# Mutating a minibinder against the phosphokinase PhnN

A lone phenylalanine, lying in a loop among alanines and polar neighbours, was the only aromatic residue at this site on ribose 1,5-bisphosphate phosphokinase PhnN from an Alphaproteobacteria bacterium. Every structure and outcome here came from prediction rather than measurement.

Target sequence: MSGALFLIVGPSGAGKDTLIAGARNYLSEGYAFPRRTITRPVQSGGEDHIAANVAAFEAQERAGAFALSWRAHGVAYGIPTNIVEYLANGTHVVINVSRTVVADAKARFAPTRVILVTASPTVLRERLQARGREAPDGIDERLNRAQPVTADAVVVNDGALEPAVEAFVTALKG

Starting 65-residue minibinder: DFEEKLEIAERAFREARREGVSREEFRRLAREFERVYKSASPEEKEIFNNFRNAFRTIRMEMKRQ

The two are predicted to dock like this:
Amino acid sequence: MSGALFLIVGPSGAGKDTLIAGARNYLSEGYAFPRRTITRPVQSGGEDHIAANVAAFEAQERAGAFALSWRAHGVAYGIPTNIVEYLANGTHVVINVSRTVVADAKARFAPTRVILVTASPTVLRERLQARGREAPDGIDERLNRAQPVTADAVVVNDGALEPAVEAFVTALKG
Amino acid sequence: DFEEKLEIAERAFREARREGVSREEFRRLAREFERVYKSASPEEKEIFNNFRNAFRTIRMEMKRQ
């Protein structure tokens, strides 16, 4: 039996990477948490990704070394093809992706599960404002309305870490 | 030097994934990539690991056929 591809989606400020890191501590067997390749530098406190300059990213993309790739806000993201091997061997894969690639991922991989990580509108606004970022004007909202994503589970991360991680782990189990 | 390694890795992988590539030619291309990988710095290896994973995926697919 193949493993399932868990697509973790949700708005900026929802804390997706924090929940993924927490889940890794509980789900050591049978789950893989691949590192993304991203065209921005690794920053302290952020995701532990593989940083690549644009030329290196594009070479990998042209060669087909990514199973999934996308762009958002001038940054490119790539998911390594070793997820194919994990899934074929019955290992579940957990990755943070843009909602824009969910349909493509579902067409290529089965089974695929979508987990929406979010927070209350008030908390999301506060987190974005604390970073000096206003809520994005209409583009993200228009994309959300034009391309809604049906989630198989929703996890609300309003700042209480342990309950949110427990809910997230429960969603990854089933 | 990094750009040269990147060009070699990209070409080797692109050739390895072409339809009809023989097992012998795949092994040659994989060895070409491995020479680049071994010469790469630790930071470069993190990037080249994506190519390494991709070669492994093709090898797995070839076994099914």

Each mutation was made in, and compared with, the working design, meaning the best one so far.

## 1. Arginine in place of Phe2

Binder Phe2, in helix 1, had no assignable partners because the starting design could not be placed reliably on the target. Predicted affinity for the arginine variant went down, and it was dropped. Its placement was also uncertain, so contacts could not explain the decline.

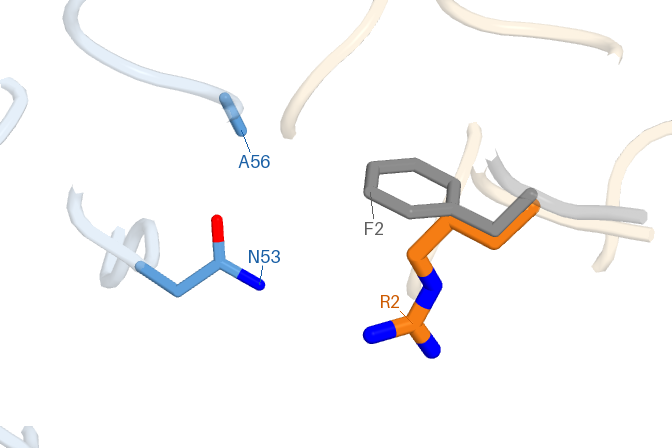
Arginine (orange) in place of binder Phe2 (gray), with target Asn53 and Ala56 (blue). In every panel, a dashed line is a polar contact in that particular model; a bond that most other predictions lack is treated as absent in the text.

## 2. Phenylalanine in place of Asn53

Binder Asn53, in helix 3, likewise had no trustworthy contacts. Introducing phenylalanine brought a large improvement in predicted binding, and this became the working design. The ring rested against target Pro80 and Asn82, while its backbone hydrogen-bonded to target Thr81. Aromatic rings often stack well on proline, and this pairing probably anchored the helix.

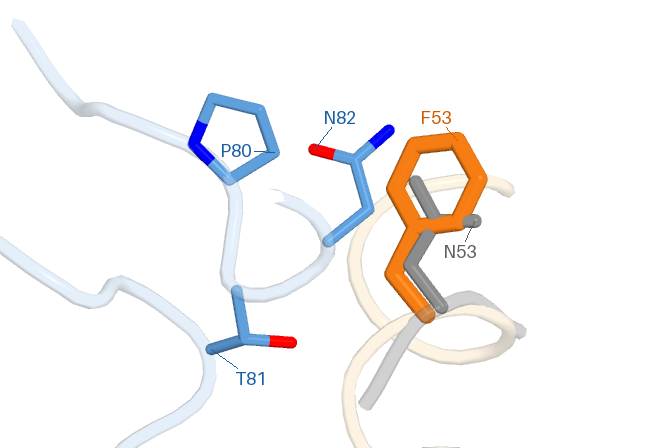
Phenylalanine in place of binder Asn53, with target Pro80, Thr81 and Asn82.

## 3. Histidine in place of Thr57

One turn along, binder Thr57 hydrogen-bonded to both the backbone and side chain of target Thr81 and leaned on target Val84. The histidine variant's modelled grip was far looser, so threonine stayed. Histidine still met Val84, but both hydrogen bonds vanished, as did backbone bonds from binder Ile47 and Phe53 to target Gln60 and Thr81, respectively. The ring was probably too large for this close polar fit.

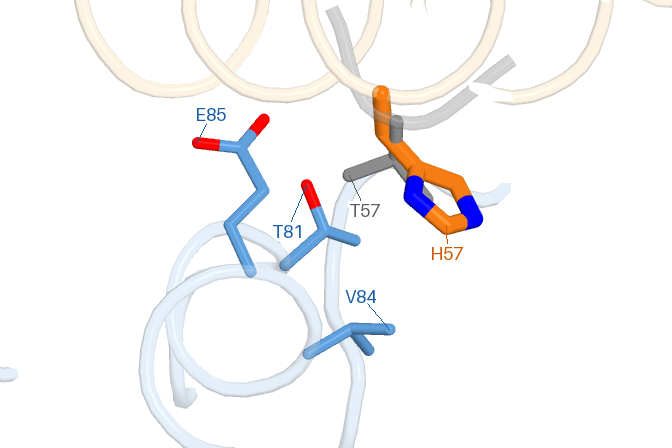
Histidine in place of binder Thr57, with target Thr81, Val84 and Glu85.

## 4. Isoleucine in place of Phe51

Binder Phe51, in helix 3, lay against target Gln60 and Ala65. Isoleucine seemed to hurt predicted binding badly and was rejected. The binder no longer had a dependable position, suggesting that a shorter, branched side chain could not replace the flat ring, despite being hydrophobic.

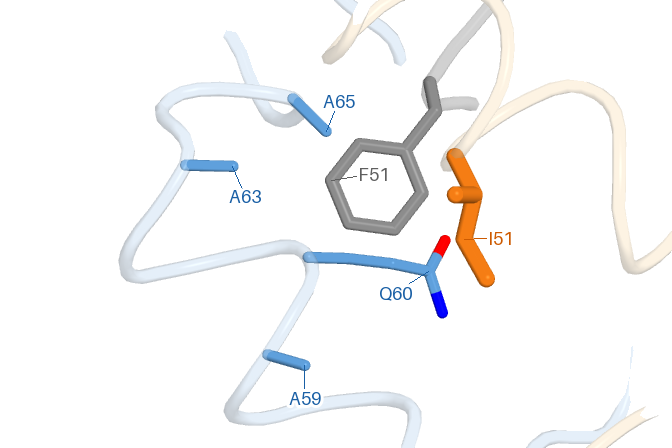
Isoleucine in place of binder Phe51, with target Ala59, Gln60, Ala63 and Ala65.

## 5. Phenylalanine in place of Met60

Late in helix 3, binder Met60 rested on target Glu85. Predicted affinity for the phenylalanine variant went up, and the mutation was kept. The ring reached target Ala88 as well as Glu85, and binder Thr57 now nestled against target Thr81. A broader, stiffer side chain probably covered this target helix better.

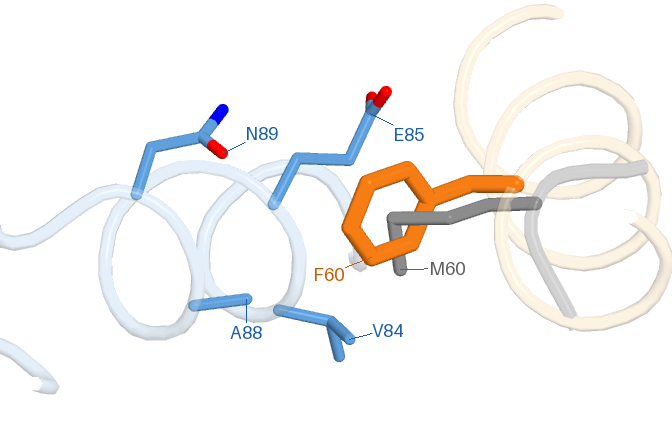
Phenylalanine in place of binder Met60, with target Val84, Glu85, Ala88 and Asn89.

## 6. Tyrosine in place of Glu61

Next door, binder Glu61 only grazed target Val84. Introducing tyrosine gave no real shift in predicted binding, so glutamate remained. Both the tyrosine and binder Phe60 settled against Val84, a reminder that added contact need not bring a gain.

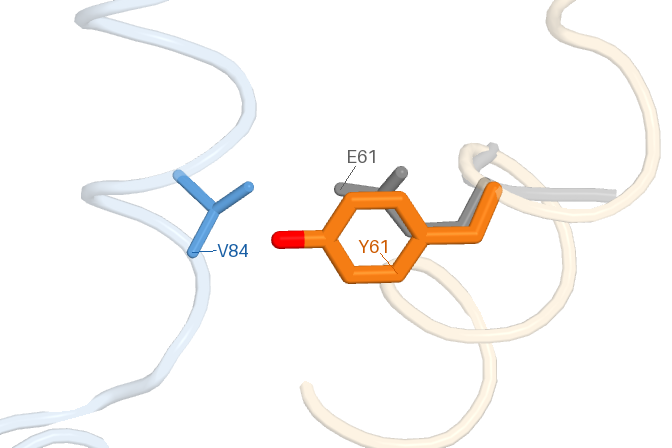
Tyrosine in place of binder Glu61, with target Val84.

## 7. Alanine in place of Pro42

Binder Pro42, early in helix 3, had no lasting contact with the target. The alanine variant's computed grip was about as tight as before, and proline stayed. Alanine found no steady partner either, which probably explained the indifference.

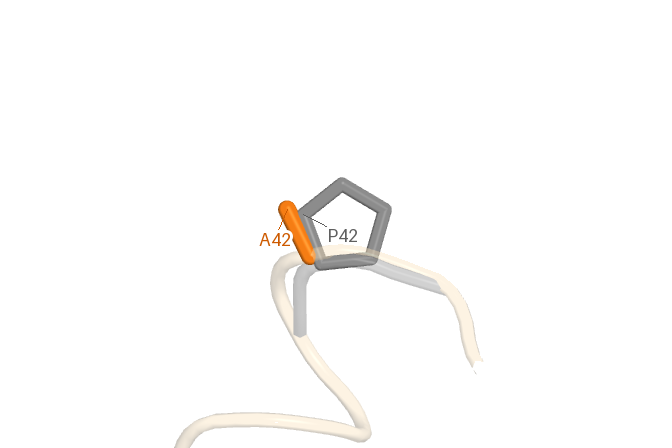
Alanine in place of binder Pro42, with no target residue near enough to draw.

## 8. Tryptophan in place of Glu46

Binder Glu46, in helix 3, formed a salt bridge with Arg35 in a target loop. Tryptophan seemed to hurt predicted binding and was discarded. It lay against target Arg35 and Ile50 without the charge pairing, and its bulk may have fitted awkwardly there.

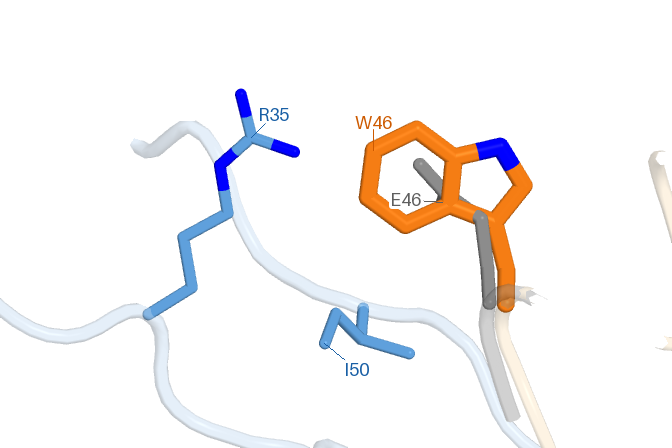
Tryptophan in place of binder Glu46, with target Arg35 and Ile50.

## 9. Lysine in place of Glu46

This mutation reversed the charge of binder Glu46, the partner of target Arg35. Predicted affinity stayed about the same, and the working design kept glutamate. Lysine merely brushed target Ile50, and binder Ile47 lost its backbone hydrogen bond to target Gln60. The salt bridge thus appeared dispensable, pointing to size as tryptophan's problem.

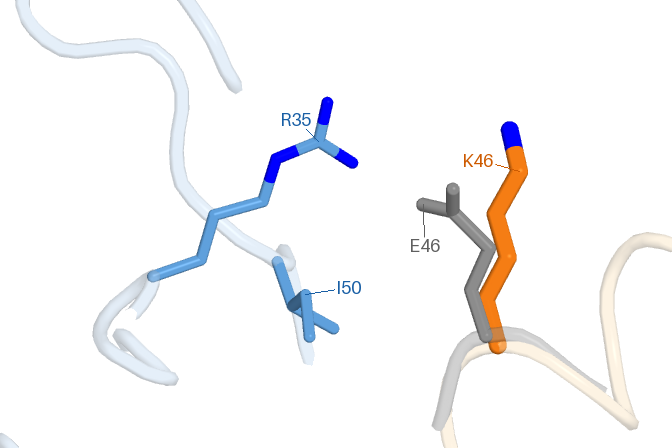
Lysine in place of binder Glu46, with target Arg35 and Ile50.

## 10. Leucine in place of Phe60

Binder Phe60 spanned target Glu85 and Ala88. Introducing leucine brought a steep decline in predicted binding, so the ring stayed. Like methionine, leucine reached only Glu85. Packing was lost between binder Thr57 and target Thr81 and between binder Glu10 and target Arg62, although binder Arg17 gained target Ala63. The ring's reach probably helped seat the whole binder.

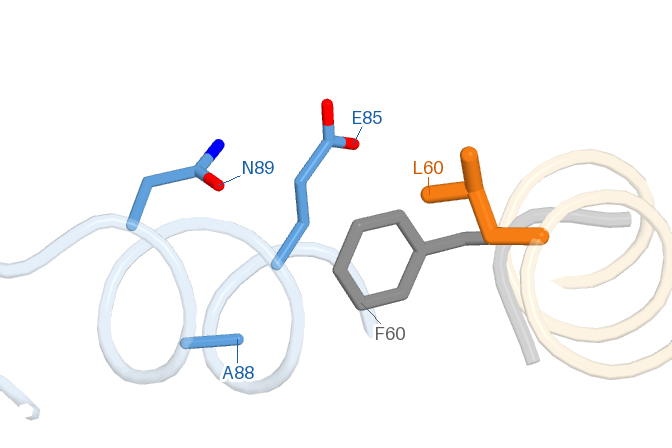
Leucine in place of binder Phe60, with target Glu85, Ala88 and Asn89.

## 11. Threonine in place of Phe51

A small polar residue replaced the binder ring that covered target Gln60 and Ala65. This variant's modelled grip was far looser, and it was set aside. The binder adopted a different pose, with the threonine against target Pro121. As with isoleucine, removing the ring apparently unseated it.

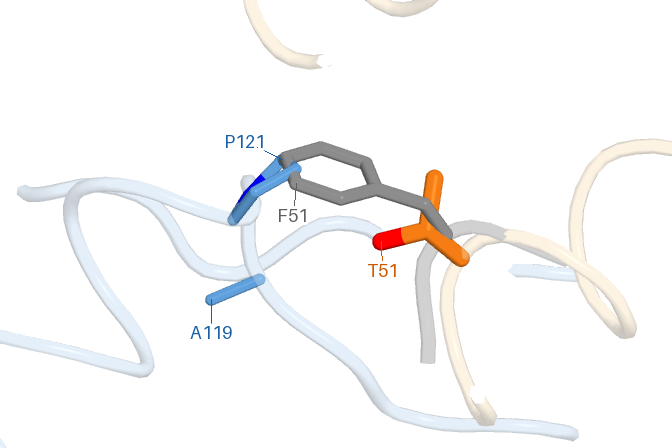
Threonine in place of binder Phe51, with the old binder laid onto the new pose beside target Ala119 and Pro121.

## 12. Arginine in place of Glu43

Binder Glu43, early in helix 3, had no consistent target partner. Arginine seemed to help predicted binding and joined the working design. It only skimmed target Ala51, while binder Arg56 lost a salt bridge to target Glu85, so the contacts did not explain the gain.

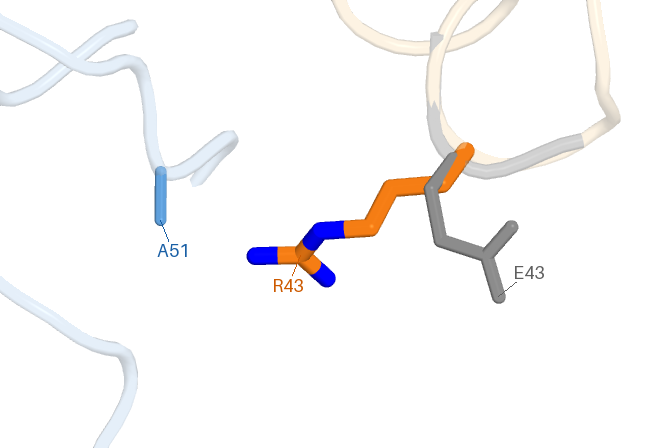
Arginine in place of binder Glu43, with target Ala51.

## 13. Proline in place of Leu6

Binder Leu6, in helix 1, sat on Ala56 and Ala59 of a target helix. Predicted affinity for the proline variant fell sharply, and leucine was retained. No reliable placement emerged. Proline lacks the backbone hydrogen that helices depend on, so it probably distorted helix 1 besides removing leucine's packing.

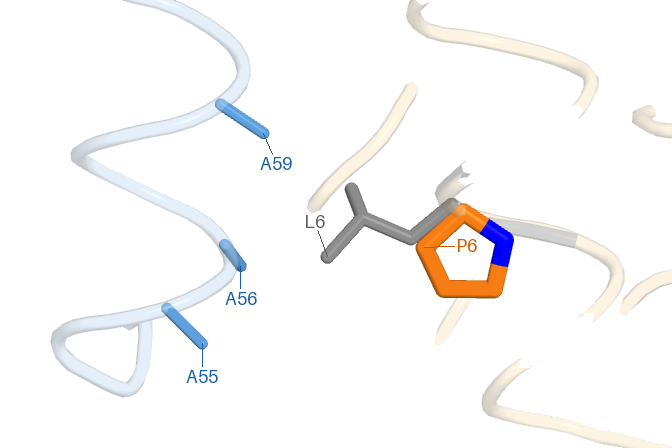
Proline in place of binder Leu6, laid onto the earlier design's pose beside target Ala55, Ala56 and Ala59.

## 14. Leucine in place of Phe13

Further along helix 1, binder Phe13 covered target Ala63, Gly64 and Ala65. Introducing leucine improved predicted binding, and it was carried forward. Leucine kept both alanines, binder Glu10 gained Ala63, and binder Arg17 met Gly64 and hydrogen-bonded to its backbone. Binder Ile47 lost its backbone bond to target Gln60, and binder Asn50 and Phe51 lost packing with target Phe66 and Ala65, respectively. The smaller side chain may have let helix 1 settle closer, outweighing those losses.

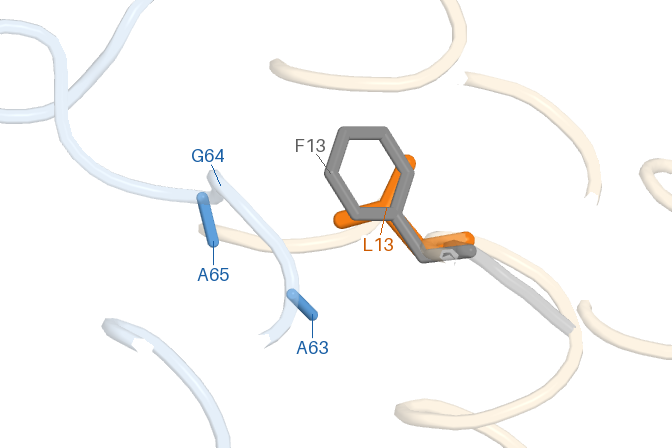
Leucine in place of binder Phe13, with target Ala63, Gly64 and Ala65.

## 15. Tryptophan in place of Phe53

Binder Phe53 lay on target Pro80 and Asn82, its backbone bonded to target Thr81. The tryptophan variant's expected grip was essentially unchanged, so phenylalanine stayed. Tryptophan preserved those contacts, while target Glu85 regained its salt bridge with binder Arg56 and lost its hydrogen bonds with binder Thr57. Either ring apparently sufficed.

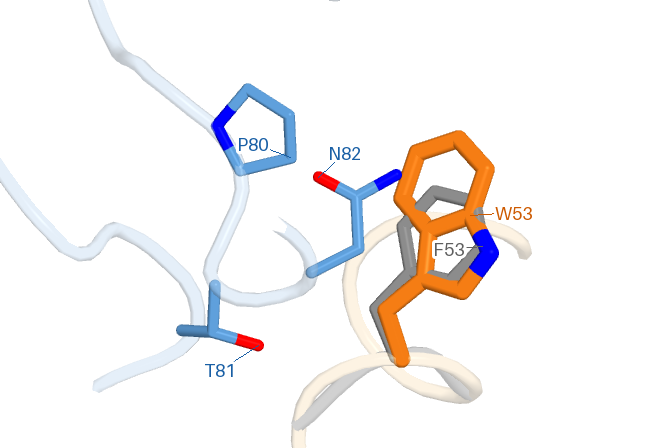
Tryptophan in place of binder Phe53, with target Pro80, Thr81 and Asn82.

## 16. Tyrosine in place of Phe2

Binder Phe2 now rested on target Ala56. Tyrosine seemed not to matter for predicted binding and was not adopted. It touched Ala56 only lightly, suggesting that close packing there contributed little.

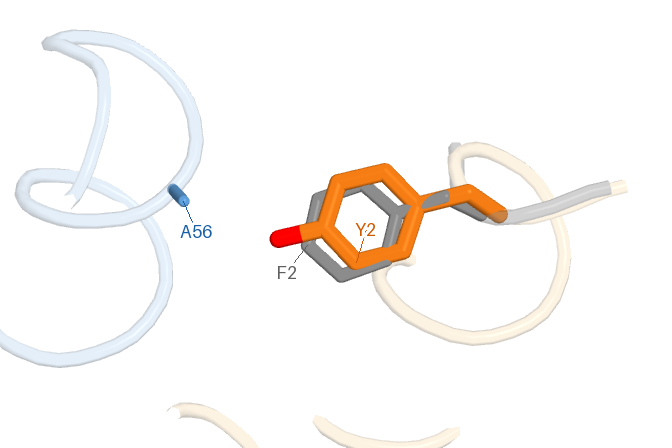
Tyrosine in place of binder Phe2, with target Ala56.

## 17. Asparagine in place of Glu46

Binder Glu46 still paired with target Arg35. Predicted affinity for the neutral asparagine variant stayed about the same, and glutamate remained. Asparagine only grazed target Arg35 and Ile50, again implying that the salt bridge was optional.

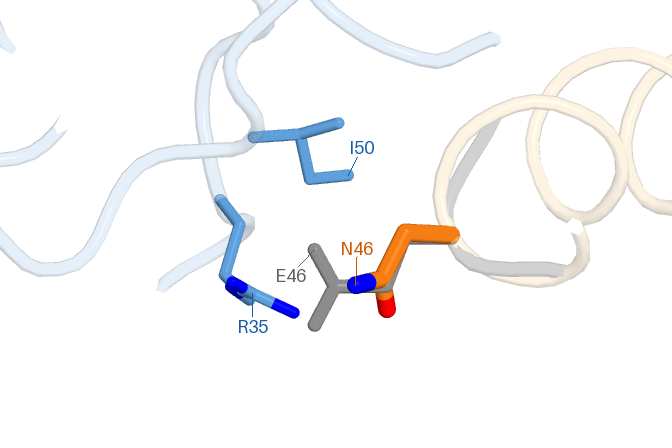
Asparagine in place of binder Glu46, with target Arg35 and Ile50.

## What this target wanted from a binder

The best design was design 14, which carried Leu13, Arg43, Phe53 and Phe60. Its interface was confidently modelled, and its predicted binding was far better than at the start.

Final sequence: DFEEKLEIAERALREARREGVSREEFRRLAREFERVYKSASPREKEIFNNFRFAFRTIRFEMKRQ

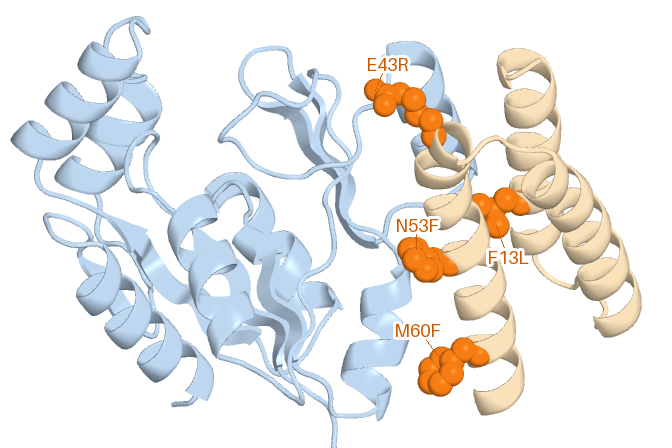
The final complex, with the target pale blue, the binder pale orange and side chains differing from the start as orange spheres.

The predictions favored an interface built on binder helix 3. It did best with an aromatic ring at position 53 against target Pro80 and Asn82, phenylalanine at 51 against target Gln60, and phenylalanine at 60 across target Glu85 and Ala88. A small hydrogen-bonding threonine at 57 suited target Thr81. On helix 1, they favored leucines at 6 and 13 against the target's alanines. Arginine at binder position 43 was also preferred, for unclear reasons, while charge at 46 mattered little.

The binder mutations they argued against were smaller nonaromatic residues at 51 or 60, histidine at 57, tryptophan at 46, proline at 6 and, in the uncertain starting design, arginine at 2.